# Fitting an antibody to the helices of an OmpH family protein

The site is a helical surface where acidic and amide side chains lie beside leucine, methionine and phenylalanine. A binder must cover the greasy patches while giving nearby polar groups partners to replace the water it displaces. The target is an OmpH family outer membrane protein from Rikenellaceae, and the binder is an antibody Fv. All structures and outcomes here are model predictions, untested by experiment.

Target: MRKIVVAAAVLLAFTACRNGGQQAPAATGQEPEAAAAVEVRSERPNVAYIQIDSLMLDYLLAQDLSNAFQAKANKAERELNAKSQQLEKDMLEAQDKIQKGLVTRATAEEMQQKLMQQQQELLATRDRMMGELAEEEQVMNNRIYYAVMDYLKEYNADYKYSMIISTTASGPILHADPAMDITEEVLAVLNERYAAEKAAGKK

Starting binder: VH: EVQLVESGGGLVQPGGSLRLSCAASGFDFGFLRMSWVRQAPGKGLEWVATIYLVSGFAYYLDSVKGRFTISRDSSKNTLYLQMNSLRAEDTAVYYCAPLGGGYFGYWGQGTLVTVSS VL: DIQMTQSPSSLSASVGDRVTITCKASQNIDDELAWYQQKPGKAPKTLIYLASNLHTGVPSRFSGSGSGTDFTLTISSLQPEDFATYFCLQYYRILYTFGQGTKVEIK

Modelled complex:
Amino acid sequence: MRKIVVAAAVLLAFTACRNGGQQAPAATGQEPEAAAAVEVRSERPNVAYIQIDSLMLDYLLAQDLSNAFQAKANKAERELNAKSQQLEKDMLEAQDKIQKGLVTRATAEEMQQKLMQQQQELLATRDRMMGELAEEEQVMNNRIYYAVMDYLKEYNADYKYSMIISTTASGPILHADPAMDITEEVLAVLNERYAAEKAAGKK
Amino acid sequence: EVQLVESGGGLVQPGGSLRLSCAASGFDFGFLRMSWVRQAPGKGLEWVATIYLVSGFAYYLDSVKGRFTISRDSSKNTLYLQMNSLRAEDTAVYYCAPLGGGYFGYWGQGTLVTVSS
Amino acid sequence: DIQMTQSPSSLSASVGDRVTITCKASQNIDDELAWYQQKPGKAPKTLIYLASNLHTGVPSRFSGSGSGTDFTLTISSLQPEDFATYFCLQYYRILYTFGQGTKVEIK
Repeated sequence: MRKIVVAAAVLLAFTACRNGGQQAPAATGQEPEAAAAVEVRSERPNVAYIQIDSLMLDYLLAQDLSNAFQAKANKAERELNAKSQQLEKDMLEAQDKIQKGLVTRATAEEMQQKLMQQQQELLATRDRMMGELAEEEQVMNNRIYYAVMDYLKEYNADYKYSMIISTTASGPILHADPAMDITEEVLAVLNERYAAEKAAGKK
Repeated sequence: EVQLVESGGGLVQPGGSLRLSCAASGFDFGFLRMSWVRQAPGKGLEWVATIYLVSGFAYYLDSVKGRFTISRDSSKNTLYLQMNSLRAEDTAVYYCAPLGGGYFGYWGQGTLVTVSS
Repeated sequence: DIQMTQSPSSLSASVGDRVTITCKASQNIDDELAWYQQKPGKAPKTLIYLASNLHTGVPSRFSGSGSGTDFTLTISSLQPEDFATYFCLQYYRILYTFGQGTKVEIK
């Protein structure tokens, strides 16, 4: 289980969803084109960046997948808690009957063995559910990641940008020209594509 | 019985930092998700952050995003909330609240954070 | 976000009264609603989960009902220890939201 969790936690989409809120002031430095008549050799790489944490908040596919994952986590926890509460109730009832002498020694031993087995089964169920949720989280992250990457491949097919950088409020970009931020432009089309796919019955 | 003990609250100036801790005991199972919920004096309850304990994935209230980090140390069965760039509106009692079936089934007694100059 | 609106914001009642508190969600949340009781200076205590299920140790005079958007917490015969503030919680979506609370005061 821990091996699966390590792989899932590295995905860019997930890291972006965890962080937000702290932003450096937008850089206002722009370089005038006054030197263009003198120097021809200088050509800046055209770089853009995406605030991936902001994109994930408003990307409807990511919202839908996150809500579906939440529902599965809620269900798994409900099942686990119900079994845990029933086991606690059964333990208290058995303890009361044994203490009051309402059962034979043989019956008391059978009750204790059954309760120990139920506890072991509960722990095994928890471990399985944790593993299944970690795998589904990884699948969700991969689906979001590839939907974004597939669009960026089309969006940047002519290599208008030499590089598109993923960033959050905590980095890796500390300071950049706001004109390089393509988050809202990319998000708008991602949401249009997702809406079209939902209307066509594709999922 | 589940027992949750929060600590690390105190008085801090705006822009300061605090780290809250929550020690959990009395449960062999561990929770799948854990949360922080806060309550400003005389106000209602407000969810702050949730962490998925297996993956470490976390969700935050918009107003704390980028300033607060939820984390855990599974070897100590301890949940943390690192709070940076604190503001007056962060003044509240902070509760550790594990999720059980999606809702907050258990609560600690809380730790008070006061942000004032 | 899903907004949760409680009614009333406060009420006065006598021991033995039947008390009803409502909670309305801004959109469907199925039955994923919890009710909490909080006394001054204390942590909240869980009363109801999945709209109608009593949490362990909660007296049977508490009951919950509703689904979709309209939910009700009922105390069938108010006891002295029931004077508190009550909150609903939706846990249908990731961004959890509470109702603003209902204060139940002794008359």

H: and L: mark heavy- and light-chain residues, numbered sequentially along each chain; target residues have no prefix. Each trial modifies the incumbent, the best design so far, and is compared with it. The starting binder cannot be placed reliably on the target.

## 1. H:L32Y and H:G102P

Changing H:Leu32 in CDR-H1 to tyrosine and H:Gly102 in CDR-H3 to proline gives a design that ranks lower. One change adds bulk and the other restricts the backbone, but neither design settles into a dependable pose, so contacts cannot explain the difference.

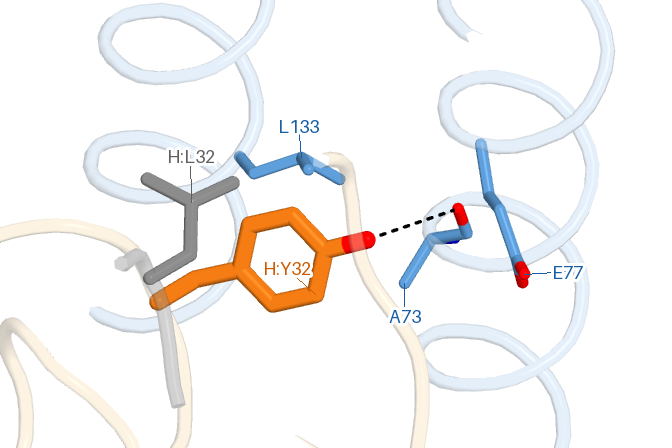
H:L32Y near Ala73, Glu77 and Leu133, with the old binder laid onto the new pose; old side chains are gray, new ones orange and target residues blue. These views use one predicted model apiece and draw its polar contacts as dashes; a bond that most other predictions lack is treated as absent in the text.

## 2. H:V54K

The calculation strongly favors H:V54K in CDR-H2, and this variant becomes the incumbent. A defined pose emerges, with H:Lys54 resting against Met130. Lysine reaches farther than valine, and its methylenes may cover the methionine while its charge stays hydrated. With no trustworthy earlier pose, that explanation is tentative.

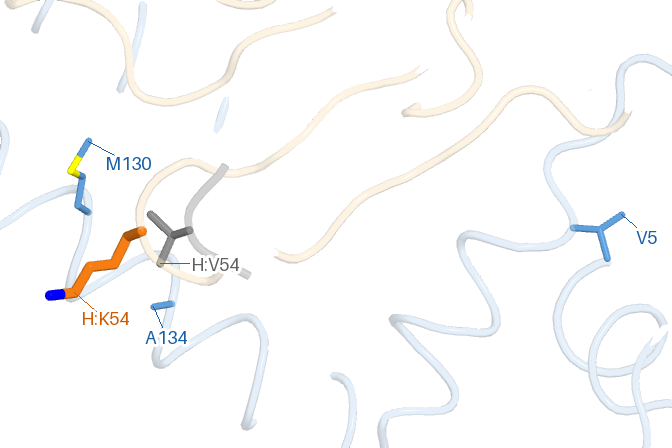
H:V54K with Met130 and Ala134.

## 3. H:F29R

With H:F29R in CDR-H1, the design ranks lower. The phenylalanine lies against Gln119, Leu122 and Leu123, whereas arginine only grazes these and nearby residues, including Arg126. H:Tyr52 gains contact with Ala73, but H:Phe27 loses Leu87 and Glu88, and H:Glu1 loses its backbone hydrogen bond to Glu88. A flexible cation probably suits this leucine patch less well than a ring.

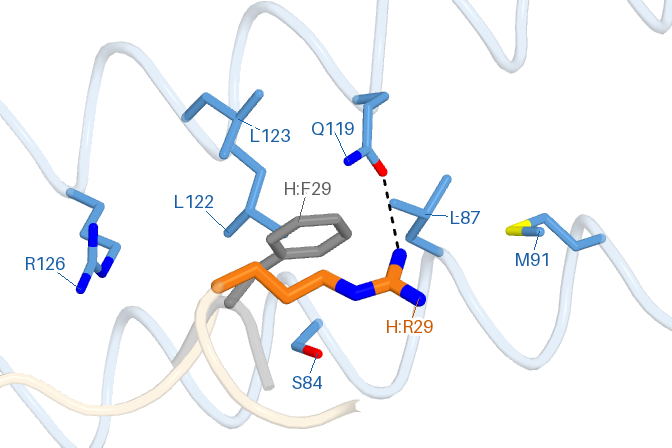
H:F29R with Gln119, Leu122, Leu123 and Arg126.

## 4. L:Y92W

L:Y92W, in CDR-L3, is disfavored by the calculation. Tyrosine brushes Asn67 and Gln70, while tryptophan keeps no lasting contact. L:Thr56 gains a hydrogen bond to Gln85, but those from L:Glu32 to Asn74 and H:Tyr106 to Asn81 disappear, as does H:Phe27's contact with Leu87. The larger ring may unsettle the fit along this polar stretch.

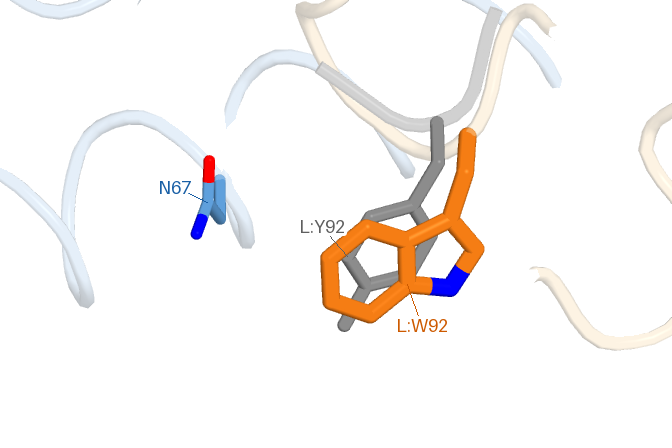
L:Y92W with Asn67.

## 5. H:F29Y and H:S55A

Together, H:F29Y in CDR-H1 and H:S55A in CDR-H2 rank much higher, and both pass into the incumbent. H:Tyr29 preserves the ring's contacts with Gln119, Leu122 and Leu123 and adds a hydrogen bond to Gln119. Position H:55 trades serine's hydrogen bond to Glu137 for alanine's nonpolar contact with Met130.

Backbone hydrogen bonds also form from H:Gly30 to Ser84 and H:Leu32 to Glu77, and H:Leu32 reaches Met129. H:Leu53 loses Met130, and H:Tyr106 loses its bond to Asn81. CDR-H1 appears better seated, although the credit cannot be divided between the changes.

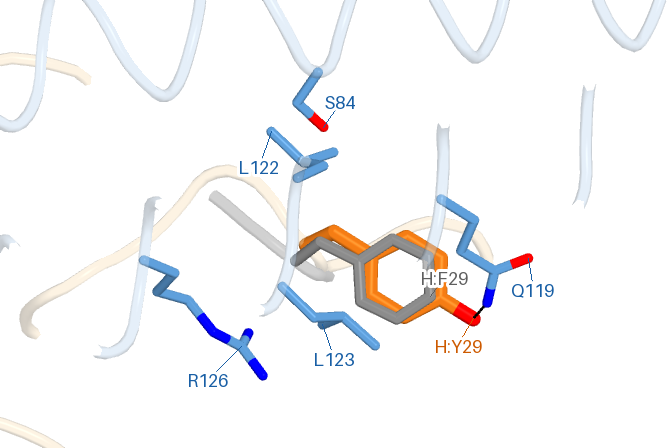
H:F29Y with Gln119, Leu122 and Leu123.

## 6. H:F31W and H:Y59L

Combining H:F31W in CDR-H1 with H:Y59L in CDR-H2 ranks much lower. The original residues make only glancing contacts: H:Phe31 with Glu77, Leu80, Asn81 and Arg126, and H:Tyr59 with Phe69 and Glu137. Yet the variant has no reliable placement. Either ring might support its loop's shape, but such light contacts do not explain the loss.

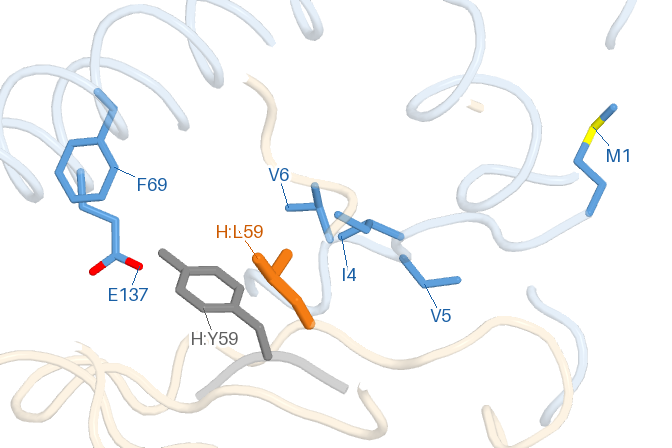
H:Y59L with Phe69, Glu137 and N-terminal target residues.

## 7. H:G100T

H:G100T in CDR-H3 leaves the ranking essentially unchanged, so the incumbent stays. Glycine skims Glu77 and Asn81, and threonine sits more firmly against Asn81. Meanwhile, the hydrogen bonds from H:Tyr29 to Gln119, H:Gly30 to Ser84 and H:Leu32 to Glu77 are lost. The local gain may offset these losses, or those bonds may contribute little.

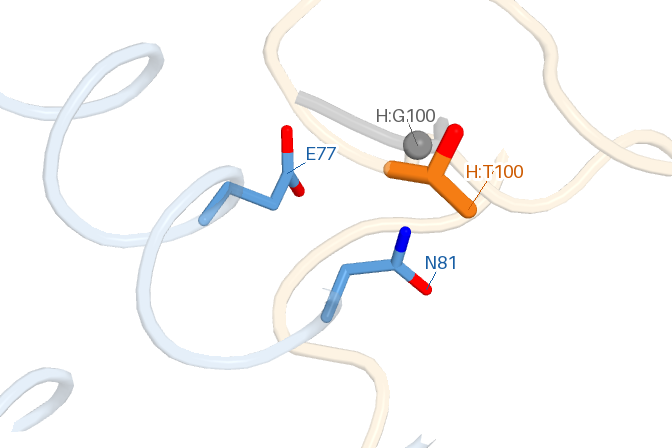
H:G100T with Glu77 and Asn81.

## 8. H:G30L and H:R33P

The CDR-H1 pair H:G30L and H:R33P is heavily disfavored. In the incumbent, H:Gly30 bonds to Ser84 through its backbone. H:Arg33 hydrogen-bonds to Gln70 and Asn74, lies against Ala73, and holds Glu77 by both a salt bridge and a backbone hydrogen bond. The variant's pose is uncertain. Proline lacks arginine's charge and backbone NH, and leucine may crowd the loop, so either could be responsible.

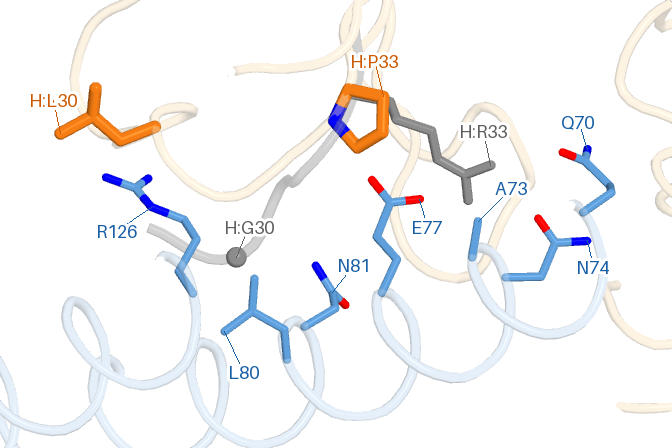
H:G30L and H:R33P laid onto the earlier design's pose, with Gln70, Asn74, Glu77 and Leu80.

## 9. H:G30Q and L:Y91L

The ranking drops sharply with H:G30Q in CDR-H1 and L:Y91L in CDR-L3. Both original residues bond through their backbones, H:Gly30 to Ser84 and L:Tyr91 to Gln70 and Asn74, and the variant no longer docks convincingly. The replacements retain those backbone groups but may move them out of position. As in trial 8, the glycine's role is not isolated.

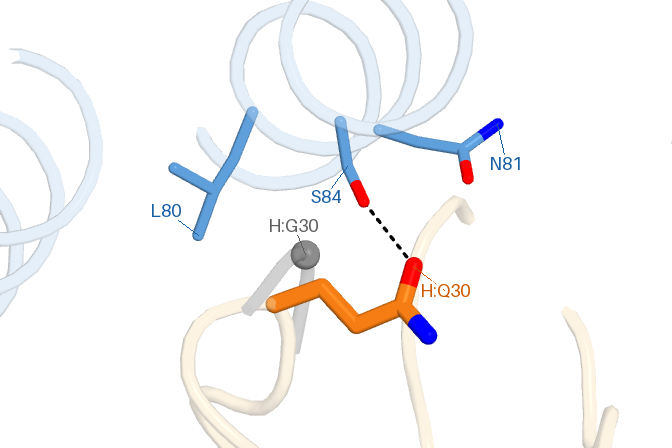
H:G30Q with Leu80, Asn81 and Ser84.

## 10. L:I94T

The calculation disfavors L:I94T in CDR-L3. Isoleucine nestles against Gln70, while the smaller, more polar threonine only skims it and Ser66. H:Asp62 also comes close to the like-charged Asp53. Poorer packing and added repulsion could both contribute.

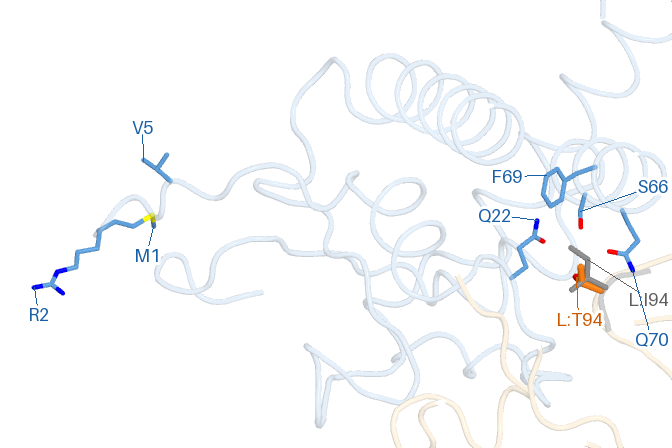
L:I94T with Ser66, Phe69 and Gln70.

## 11. L:L95Y

L:L95Y, also in CDR-L3, ranks about level with the incumbent and is not kept. Neither leucine nor tyrosine holds a persistent contact with the target. L:Arg93 gains a backbone hydrogen bond to Gln70, without evident benefit.

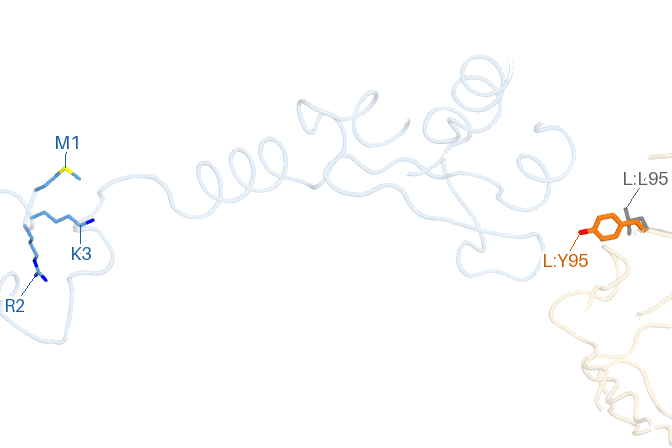
L:L95Y with Met1, Arg2 and Lys3.

## 12. H:K54W and H:A55W

The adjacent CDR-H2 changes H:K54W and H:A55W rank far lower. In the incumbent, both positions touch Met130, and H:Lys54 forms a salt bridge with Asp127. H:Trp54 touches both partners but cannot pair charges. H:Trp55 spreads over Phe69, Met130, Leu133 and Ala134 and hydrogen-bonds to Glu137.

H:Leu61 and L:Leu95 pick up contacts near the target's N terminus, but H:Leu32 loses Met129, H:Tyr52 loses Met130 and H:Phe57 loses Ala134. The bulky rings seem to displace their neighbors, and the lost salt bridge may add to the cost.

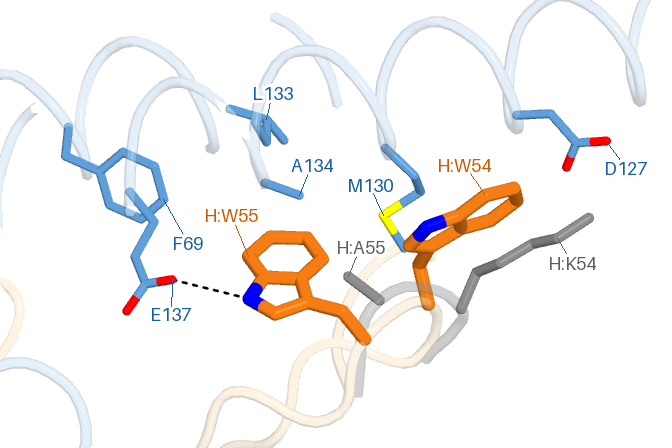
H:K54W and H:A55W with Phe69, Asp127, Met130 and Glu137.

## 13. H:L32A and H:R33P

Pairing H:L32A with H:R33P in CDR-H1 is strongly disfavored, and the pose becomes unreliable. In the incumbent, H:Leu32 bridges helices through Ala76, Glu77, Leu80, Met129 and Met130, and its backbone bonds to Glu77. Alanine is probably too short to span that surface. However, proline again removes H:Arg33's polar network and could account for the result alone.

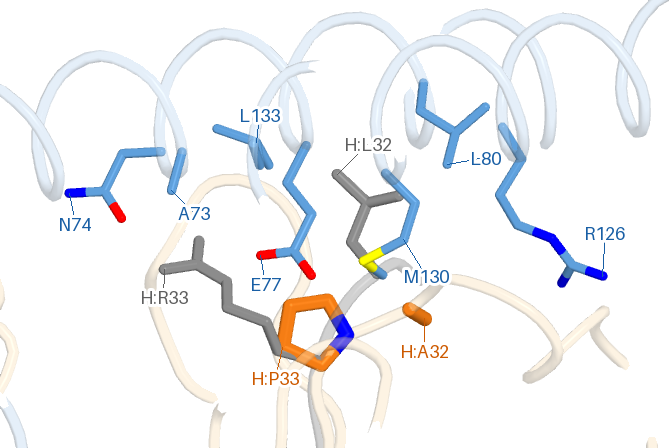
H:L32A and H:R33P laid onto the earlier design's pose, with Glu77, Leu80 and Met130.

## 14. H:G100Q

The calculation is largely indifferent to H:G100Q in CDR-H3, and the incumbent stands. Glutamine turns glycine's slight contact with Asn81 into packing and a hydrogen bond, while H:Leu32 loses Met129. As with threonine, there seems to be room for a polar side chain but little to gain from it.

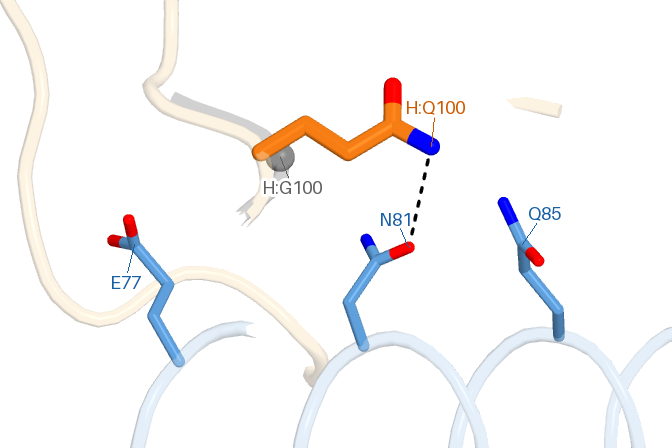
H:G100Q with Glu77, Asn81 and Gln85.

## 15. H:L32N and L:Y92H

A design carrying H:L32N in CDR-H1 and L:Y92H in CDR-L3 ranks much lower. Asparagine retains only a faint touch on Met130 from leucine's broad contact. Histidine gives up tyrosine's contact with Asn67 and merely grazes Gln70 and Asn74.

The binder shifts: L:Asp31 and L:Glu32 form salt bridges with Arg78 and H:Phe57 meets Met140, while H:Glu1 and H:Phe27 lose Glu88, and H:Phe27 also loses Met91. An amide plausibly suits the greasy surface poorly, though the histidine may share the blame.

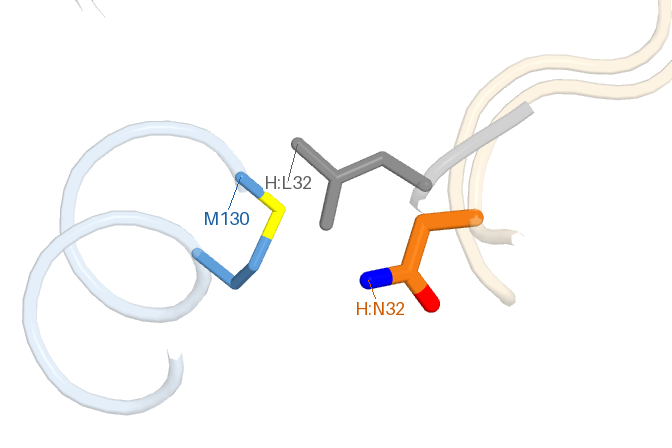
H:L32N near Met130, with the old binder laid onto the new pose.

## The final design and what the target wants

The best design comes from trial 5. It carries H:F29Y, H:V54K and H:S55A, ranks far above the start, and has a confidently predicted interface.

Final binder: VH: EVQLVESGGGLVQPGGSLRLSCAASGFDYGFLRMSWVRQAPGKGLEWVATIYLKAGFAYYLDSVKGRFTISRDSSKNTLYLQMNSLRAEDTAVYYCAPLGGGYFGYWGQGTLVTVSS VL: DIQMTQSPSSLSASVGDRVTITCKASQNIDDELAWYQQKPGKAPKTLIYLASNLHTGVPSRFSGSGSGTDFTLTISSLQPEDFATYFCLQYYRILYTFGQGTKVEIK

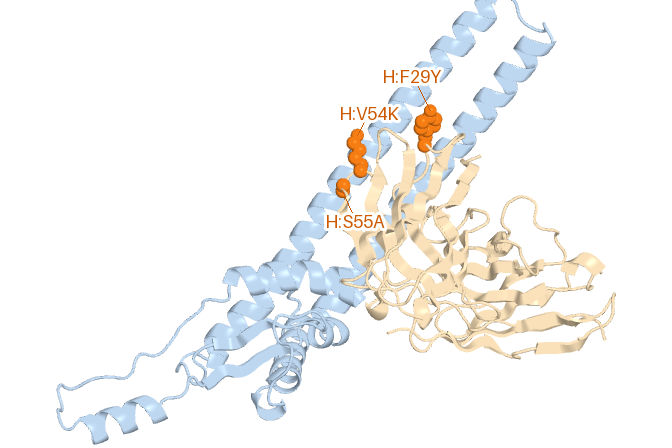
The final complex, with the target pale blue, the binder pale orange and side chains that differ from the start as orange spheres.

In CDR-H1, the predictions favor an aromatic ring at H:29 against Leu122 and Leu123, with H:Phe27 covering Leu87 and Met91. They also support keeping glycine at H:30, leucine at H:32 between the helices, and arginine at H:33 beside Glu77, although these were changed only in pairs. In CDR-H2, they favor lysine at H:54, reaching Met130 and Asp127, next to a small alanine at H:55, with H:Tyr52 and H:Phe57 covering Phe69.

The polar stretch from Gln63 to Glu77 is met largely by hydrogen bonds, including those from the backbones of H:Gly101, H:Gly102 and L:Tyr91. Here the predictions prefer tyrosine at L:92 and isoleucine at L:94, while H:100 and L:95 tolerate the substitutions tried.

The calculation argues against arginine at H:29, tryptophan at L:92, threonine at L:94 and paired tryptophans in CDR-H2, and it disfavors every combination that alters H:30 through H:33. Extra contacts at one residue offer little predicted benefit when its neighbors lose theirs.